# Side-chain replacements in a minibinder against YgaV

The target was YgaV, a putative HTH-type transcriptional regulator from Corynebacterium: MRPPLQRQSPPAAKPQCCPLADEALSQEDLNHYAHIFKALGDPNRLSIISRIAADGCRKVTAADLQCFTGTSQATVSHHLAKLQEAGLLHAEREGRTLRYSVVPEVFAQLRTILAIGSFGEG

The starting design was a 65-residue minibinder: MSEELKKFIRRLKKRARRLAILLGKSPEKVVKVIEKEVKQARENGGSEEFQEFMGQLAMVAQLLQ

The predicted pose of the binder on its target:
């Protein structure tokens, strides 16, 4: 279990030369985000994330997403496995079925990282 | 779609084009994915904040390809 990456917004008094809060991302953190963004580079996986995450904490099955994506069950299951391997989805077994949900801590980390990258916006 | 969201997406696409050029990526491909994901986020019932988030996520994910 990986604790959430905690990023403090820079105080207004901090120089802009170090906008990533008090400390730089560790090498482990950089590898973590590189792995996540590699998984999200596939537009199908990005669309699956969008569907699951838009509604909050809903749990979905591959069958639910097959209807949404219009692709084969094997293709959907492959994408779900890749997203789970990247830590973006959690899978729980309920009977004979896997149910997937977003991992909220990872999305909070992504929101923080994306917000830091928007310094200088007007 | 609110005017604030329209401005955000317009600025995001402009930034994405510039970054794509600097990184040797296709600006058109990156922008098309941004537009697709913002539209899908809206069609999935996502808040405007979620639509902005998905647009940003799409940009970064595509640029790191």
């Amino acid at each position: 279990m990986r604790p959430p990456l905690q990023r403090q917004s820079p105080p207004a008094a901090k120089p802009q030369c170090c906008p990533l809060a008090d400390e730089a991302l560790s090498q482990e953190d950089l590898n973590h985000y590189a792995h996540i963004f590699k998984a999200l580079g596939d537009p199908n996986r990005l669309s699956i994330i969008s569907r699951i995450a838009a509604d909050g904490c809903r749990k979905v099955t591959a069958a639910d997403l097959q209807c949404f994506t219009g692709t084969s069950q094997a293709t959907v299951s492959h994408h779900l496995a890749k997203l789970q391997e990247a830590g973006l989805l959690h899978a729980e077994r309920e009977g004979r079925t896997l149910r997937y949900s977003v991992v909220p801590e990872v999305f909070a980390q992504l929101r923080t990282i994306l917000a830091i990258g928007s310094f200088g916006e007007g | 779609m609110s005017e604030e969201l329209k401005k955000f997406i317009r600025r995001l696409k402009k930034r994405a084009r510039r970054l794509a050029i600097l990184l040797g990526k296709s600006p058109e491909k990156v922008v098309k994915v941004i537009e697709k994901e913002v539209k899908q986020a809206r069609e999935n019932g996502g808040s405007e904040e979620f639509q902005e988030f998905m647009g940003q996520l799409a940009m970064v994910a595509q640029l790191l390809q």

The site was largely helical. Binder helix 3 lay along a hydrophobic surface formed by target F37, L40, L46, F107, L110 and L114, while helix 2 met a more polar edge at target S47, S50 and R51. All structures and effects on binding were computed, not measured. Each variant was made from the running best, initially the starting design.

1. A61→S replaced a helix 3 alanine that rested against target L40. It was predicted to impair binding. The serine kept that contact and hydrogen-bonded to the L40 backbone, but binder N44 lost its hydrogen bond to target S50. The new bond may not have repaid the cost of burying a hydroxyl.

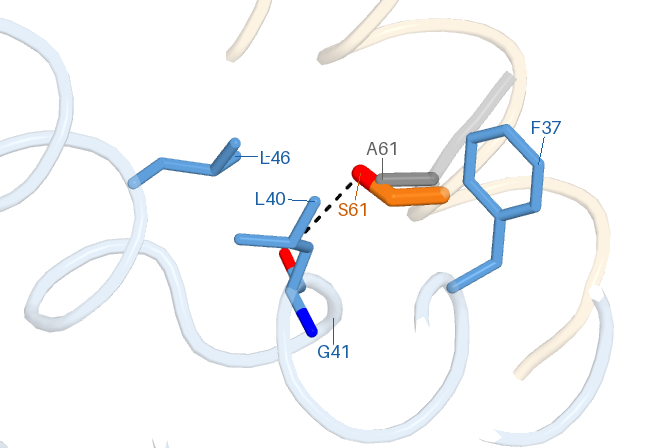
A61→S beside target F37, L40, G41 and L46, with the old side chain gray, the new one orange and target residues blue. Here and below, any dashes link polar atoms that lie close in one sampled model; a bond that most other predictions lack is treated as absent in the text.

2. N44→W changed a helix 2 asparagine that hydrogen-bonded to target S50 and leaned against R51. Predicted affinity was far lower. The binder could no longer be placed reliably, perhaps because the indole was too bulky for this polar edge.

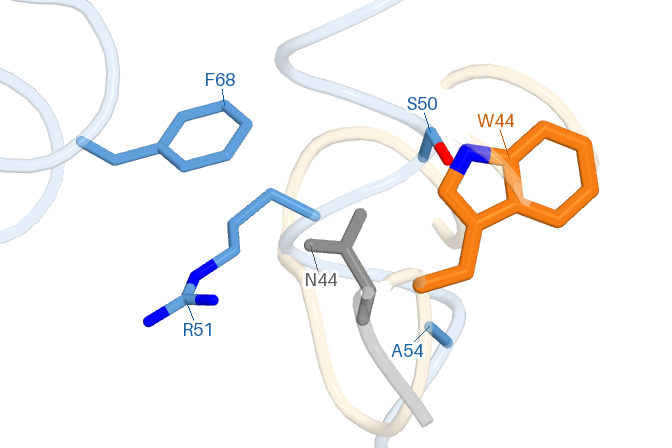
N44→W laid onto the earlier design's pose, with target S50, R51, A54 and F68.

3. E37→P altered a helix 2 glutamate that touched target L46 and hydrogen-bonded to S47. It was predicted to be very damaging. Proline retained only the L46 contact, and binder Q62 lost its bond to the target G41 backbone, although binder M59 reached target F119. Lacking a backbone amide hydrogen, proline probably disturbed the helix.

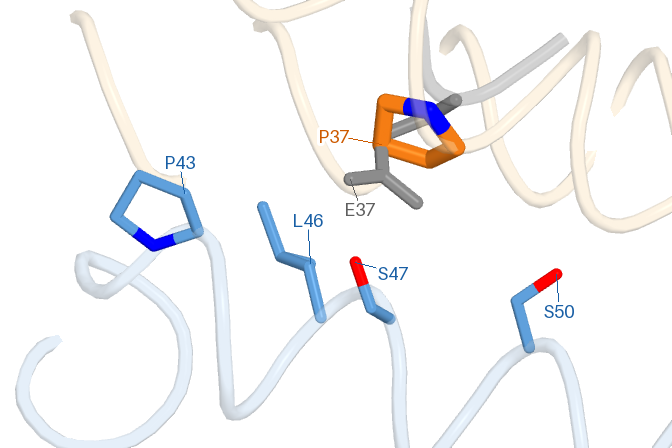
E37→P with target P43, L46, S47 and S50.

4. E49→Q neutralized a helix 3 glutamate that only grazed target R111. The variant underperformed severely in silico, and its position on the target was uncertain. Since glutamine is nearly the same size, the likely loss was electrostatic attraction to the arginine, which can matter even without close contact.

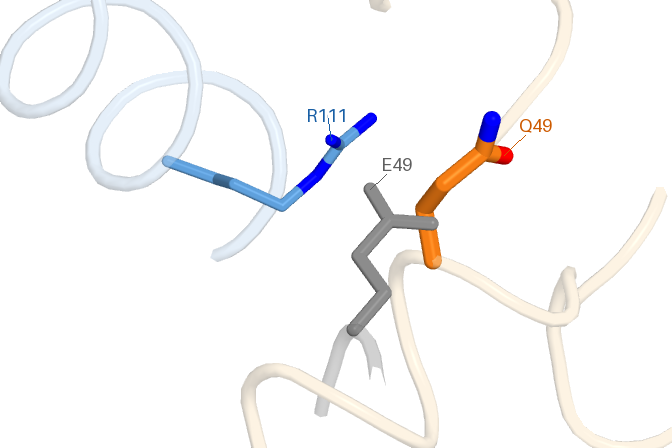
E49→Q beside target R111.

5. Q62→Y replaced a helix 3 glutamine that hydrogen-bonded to the backbone of target G41. Predicted affinity was lower. Tyrosine found no lasting partner, and binder Q65 bonded to that backbone instead, which apparently did not make up the loss.

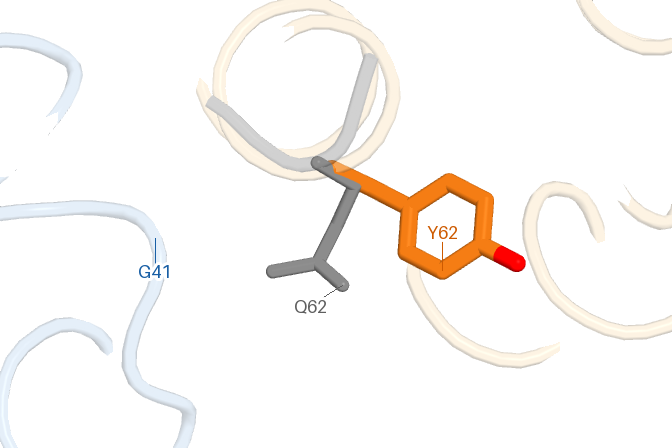
Q62→Y beside target G41.

6. L57→F enlarged a helix 3 leucine nestled among target F37, L40, L46 and L114. It was predicted to impair binding greatly. No convincing arrangement of the complex emerged, suggesting that hydrophobicity was not enough and that the rigid ring fitted this pocket poorly.

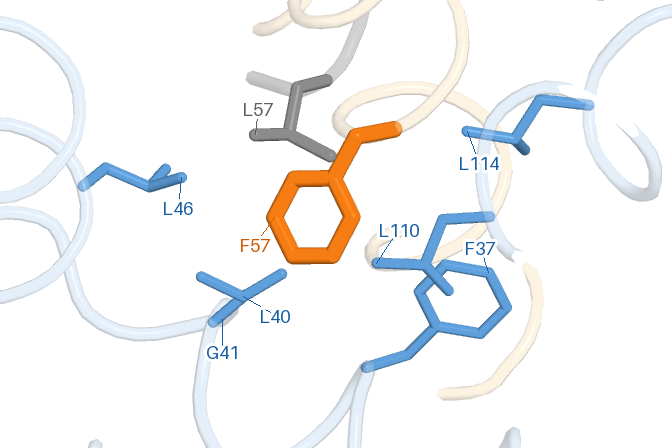
L57→F among target F37, L40, G41, L46, L110 and L114.

7. Q56→L exchanged a helix 3 glutamine lying against target L114. This variant underperformed in silico. Leucine kept the L114 contact and added target F119, so the contacts did not explain the decline.

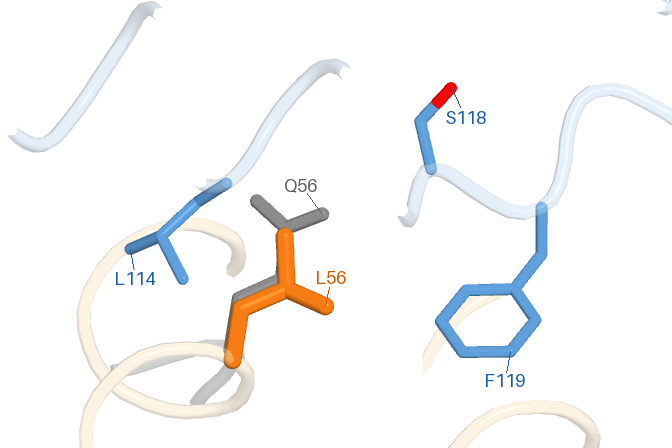
Q56→L with target L114, S118 and F119.

8. L64→N changed a leucine at the end of helix 3 that sat against target F37. It was predicted to be damaging. Asparagine still met F37 and bonded to the target A34 backbone, while binder N44 lost its bond to target S50. A polar amide was probably a poorer partner for the aromatic ring.

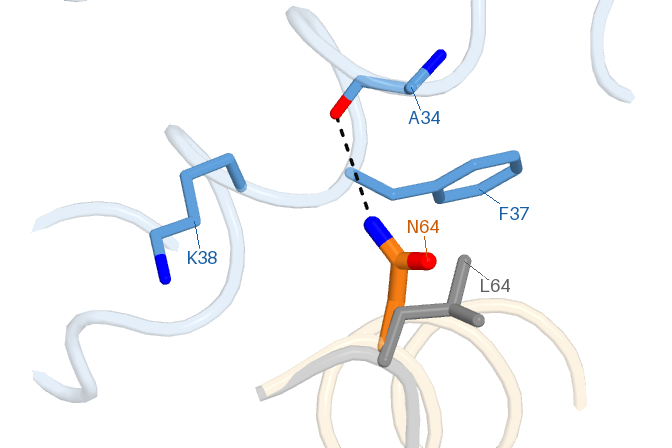
L64→N with target A34, F37 and K38.

9. F50→I removed a helix 3 ring that covered target S50, A53 and A54. Predicted affinity was much lower, and the binding mode became uncertain. Those small target residues plausibly form a shallow surface that a broad ring covers better than a shorter, branched side chain.

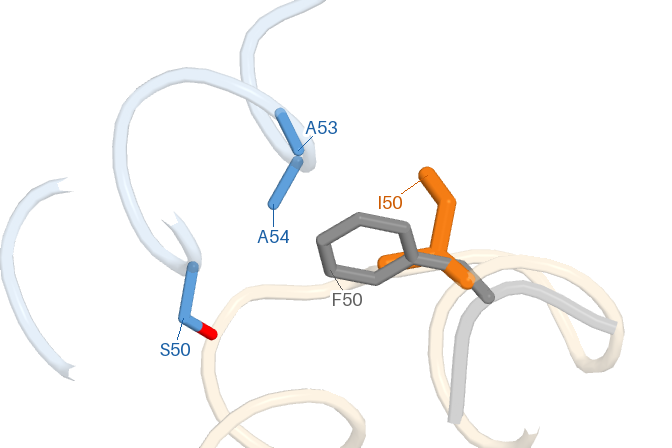
F50→I with target S50, A53 and A54.

10. K36→E reversed the charge of a helix 2 lysine at the fringe of target P43 and S47. It was predicted to be tolerated, with essentially no change, and was not kept. Glutamate made no persistent contact, while binder M54 gained one with target I49. The position seemed too peripheral for its charge to matter much.

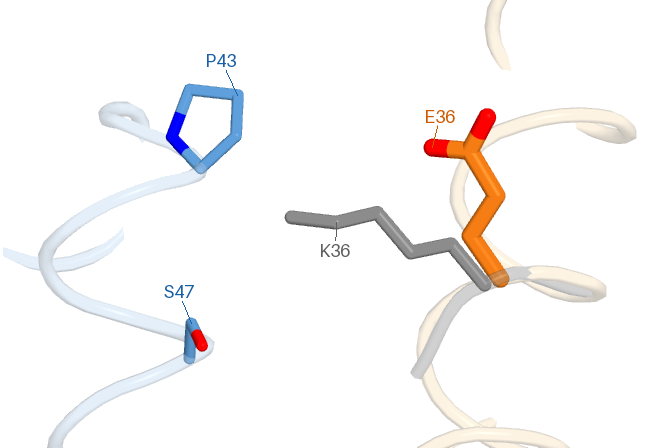
K36→E near target P43 and S47.

11. L57→R substituted arginine for the leucine surrounded by target F37, L40, L46 and L114. The variant underperformed by a wide margin in silico and could not be positioned with confidence. Burying a long, charged side chain was presumably costly, and the phenylalanine result suggested that this pocket was selective for shape as well.

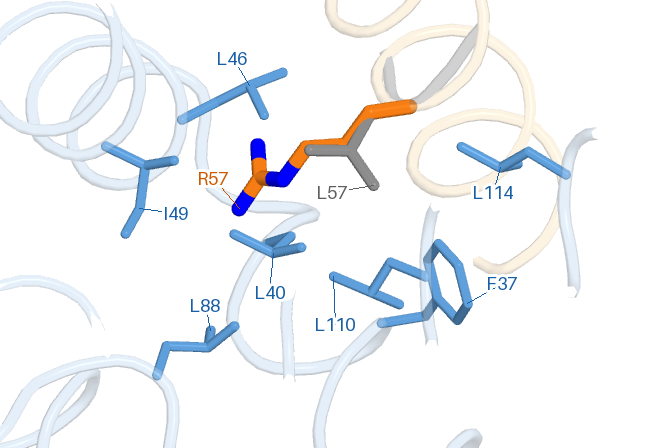
L57→R laid onto the earlier design's pose, with target F37, L40, L46, I49, L88, L110 and L114.

12. A41→H enlarged a helix 2 alanine that just brushed target S50. It was predicted to be highly damaging. Histidine hydrogen-bonded to the side chain and backbone of S50 and touched target A53 and A54. However, binder N44 lost its hold on target S50 and R51, and binder F50 lost contact with S50. The imidazole apparently won its contacts by crowding out its neighbors.

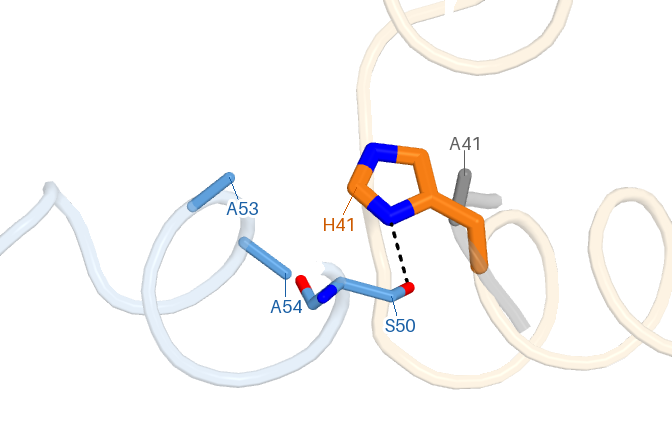
A41→H with target S50, A53 and A54.

13. M54→Q replaced a helix 3 methionine resting on target S50. It was predicted to impair binding sharply, leaving no dependable model of the complex. The side chains are similar in length, so the likelier problem was a polar amide close to hydrophobic target L46 and I49.

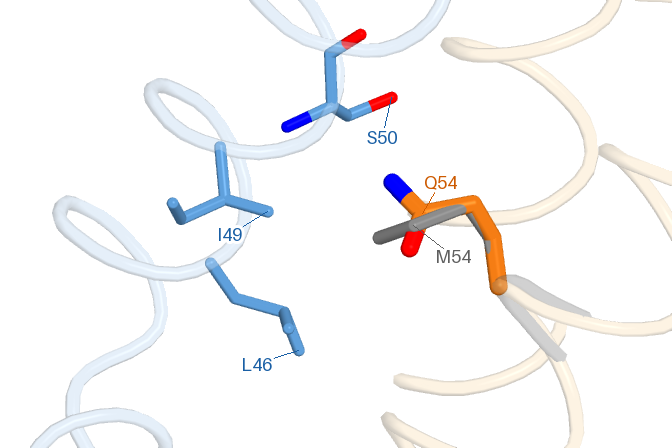
M54→Q laid onto the earlier design's pose, with target L46, I49 and S50.

14. V33→I added a carbon to a helix 2 valine that scarcely reached target L46. It was predicted to improve binding and became the running best. Isoleucine made light contact with target P43 as well as L46. It may have filled a little spare space, though such faint contacts explained the gain only partly.

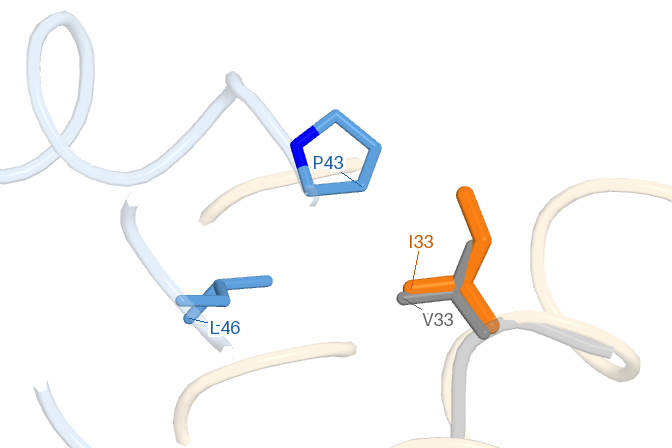
V33→I near target P43 and L46.

15. F53→N, made with I33 in place, replaced a helix 3 ring set against target F107, L110, R111 and L114. Predicted affinity was far lower, with no well-defined placement of the binder. A small polar residue probably left this mostly hydrophobic pocket unfilled.

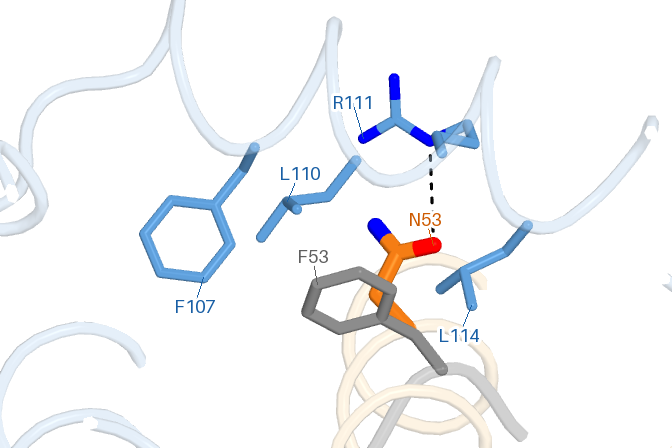
F53→N among target F107, L110, R111 and L114.

16. N44→D put a negative charge where asparagine had bonded to target S50 and touched R51. The variant outperformed the running best in silico and took its place. Aspartate formed a salt bridge with R51, binder K36 gained a hydrogen bond to target S47, and binder M54 met target L46. Unlike tryptophan, aspartate complemented the arginine's charge without adding bulk, which likely explained the difference.

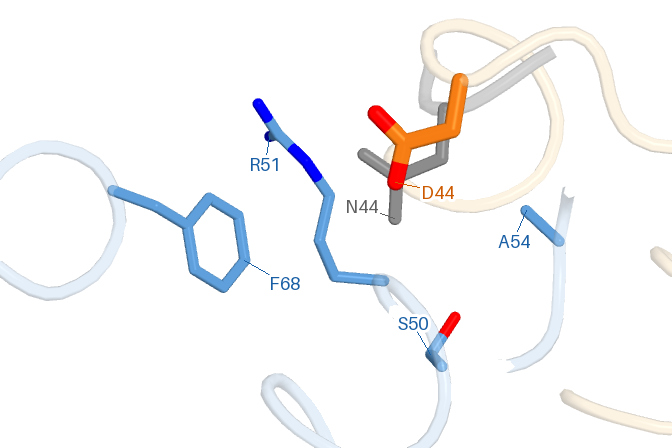
N44→D with target S50, R51, A54 and F68.

17. L12→Y, in the design carrying I33 and D44, changed a helix 1 leucine that had no sustained contact with the target. It was predicted to be severely damaging. Tyrosine made none either, so the interface offered no explanation. The larger residue may have disrupted packing between the binder's own helices.

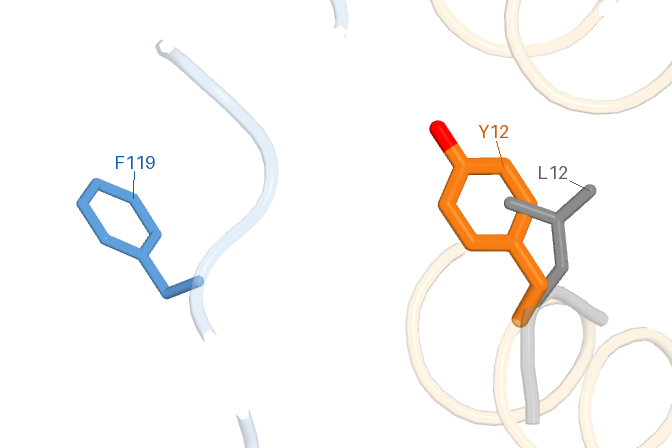
L12→Y shown with target F119.

18. E37→I replaced the helix 2 glutamate that lay against target L46 and hydrogen-bonded to S47. It was predicted to be advantageous and was kept. Isoleucine contacted both residues, and binder I33 settled against target P43, although the bond from binder K36 to target S47 and the contact of binder M54 with target L46 disappeared. Nonpolar packing seemed to suit this spot better than the hydrogen bond, provided the residue, unlike proline, was compatible with the helix.

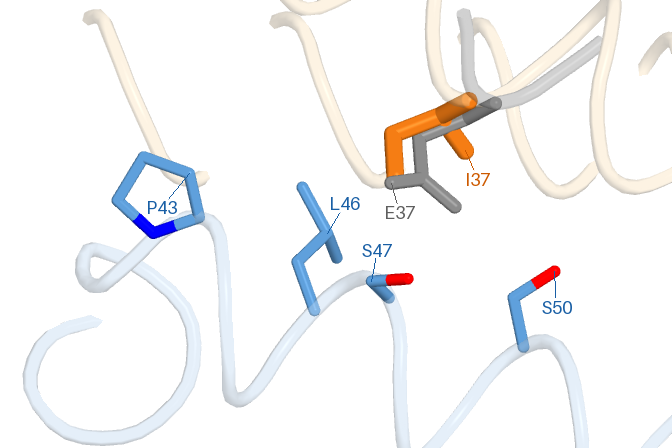
E37→I with target P43, L46, S47 and S50.

The overall best design combined V33→I + N44→D + E37→I: MSEELKKFIRRLKKRARRLAILLGKSPEKVVKIIEKIVKQAREDGGSEEFQEFMGQLAMVAQLLQ

Its predicted affinity was far higher than that of the starting design, and its interface was modelled with confidence. All the retained replacements lay in helix 2. In this complex, binder E49 formed a salt bridge with target R111, while binder R11, R15, M59 and V60 engaged the target's C-terminal loop.

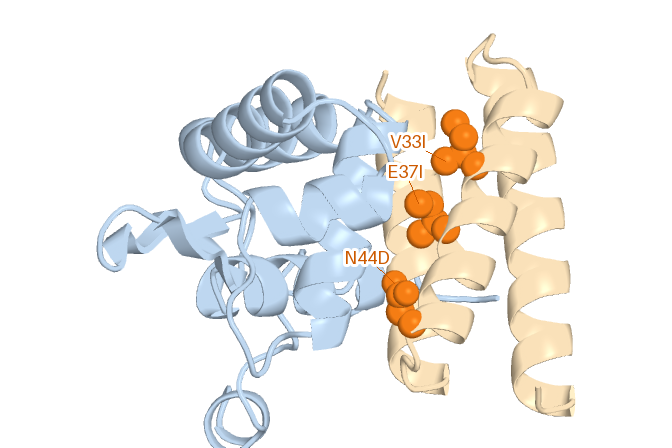
The whole final complex, with the target pale blue, the binder pale orange and side chains that differ from the start as orange spheres.

For this target, the predictions favored a closely fitted hydrophobic face on binder helix 3. That meant leucine at 57 in the pocket around target L40 and L46, phenylalanine at 53 against target F107 and L110, and phenylalanine at 50 over target A53 and A54, supported by binder M54, A61 and L64. They also preferred an acid at 49 near target R111 and the original glutamines at 56 and 62. On helix 2, they favored isoleucines at 33 and 37 beside target P43 and L46, a small residue at 41, and a compact acid at 44 facing target R51.

The predictions argued against polar residues on the hydrophobic face, proline within helix 2, and extra bulk at binder positions 12, 41, 44 and 57. New hydrogen bonds alone were a poor guide to predicted affinity, particularly when neighboring contacts were lost along the way.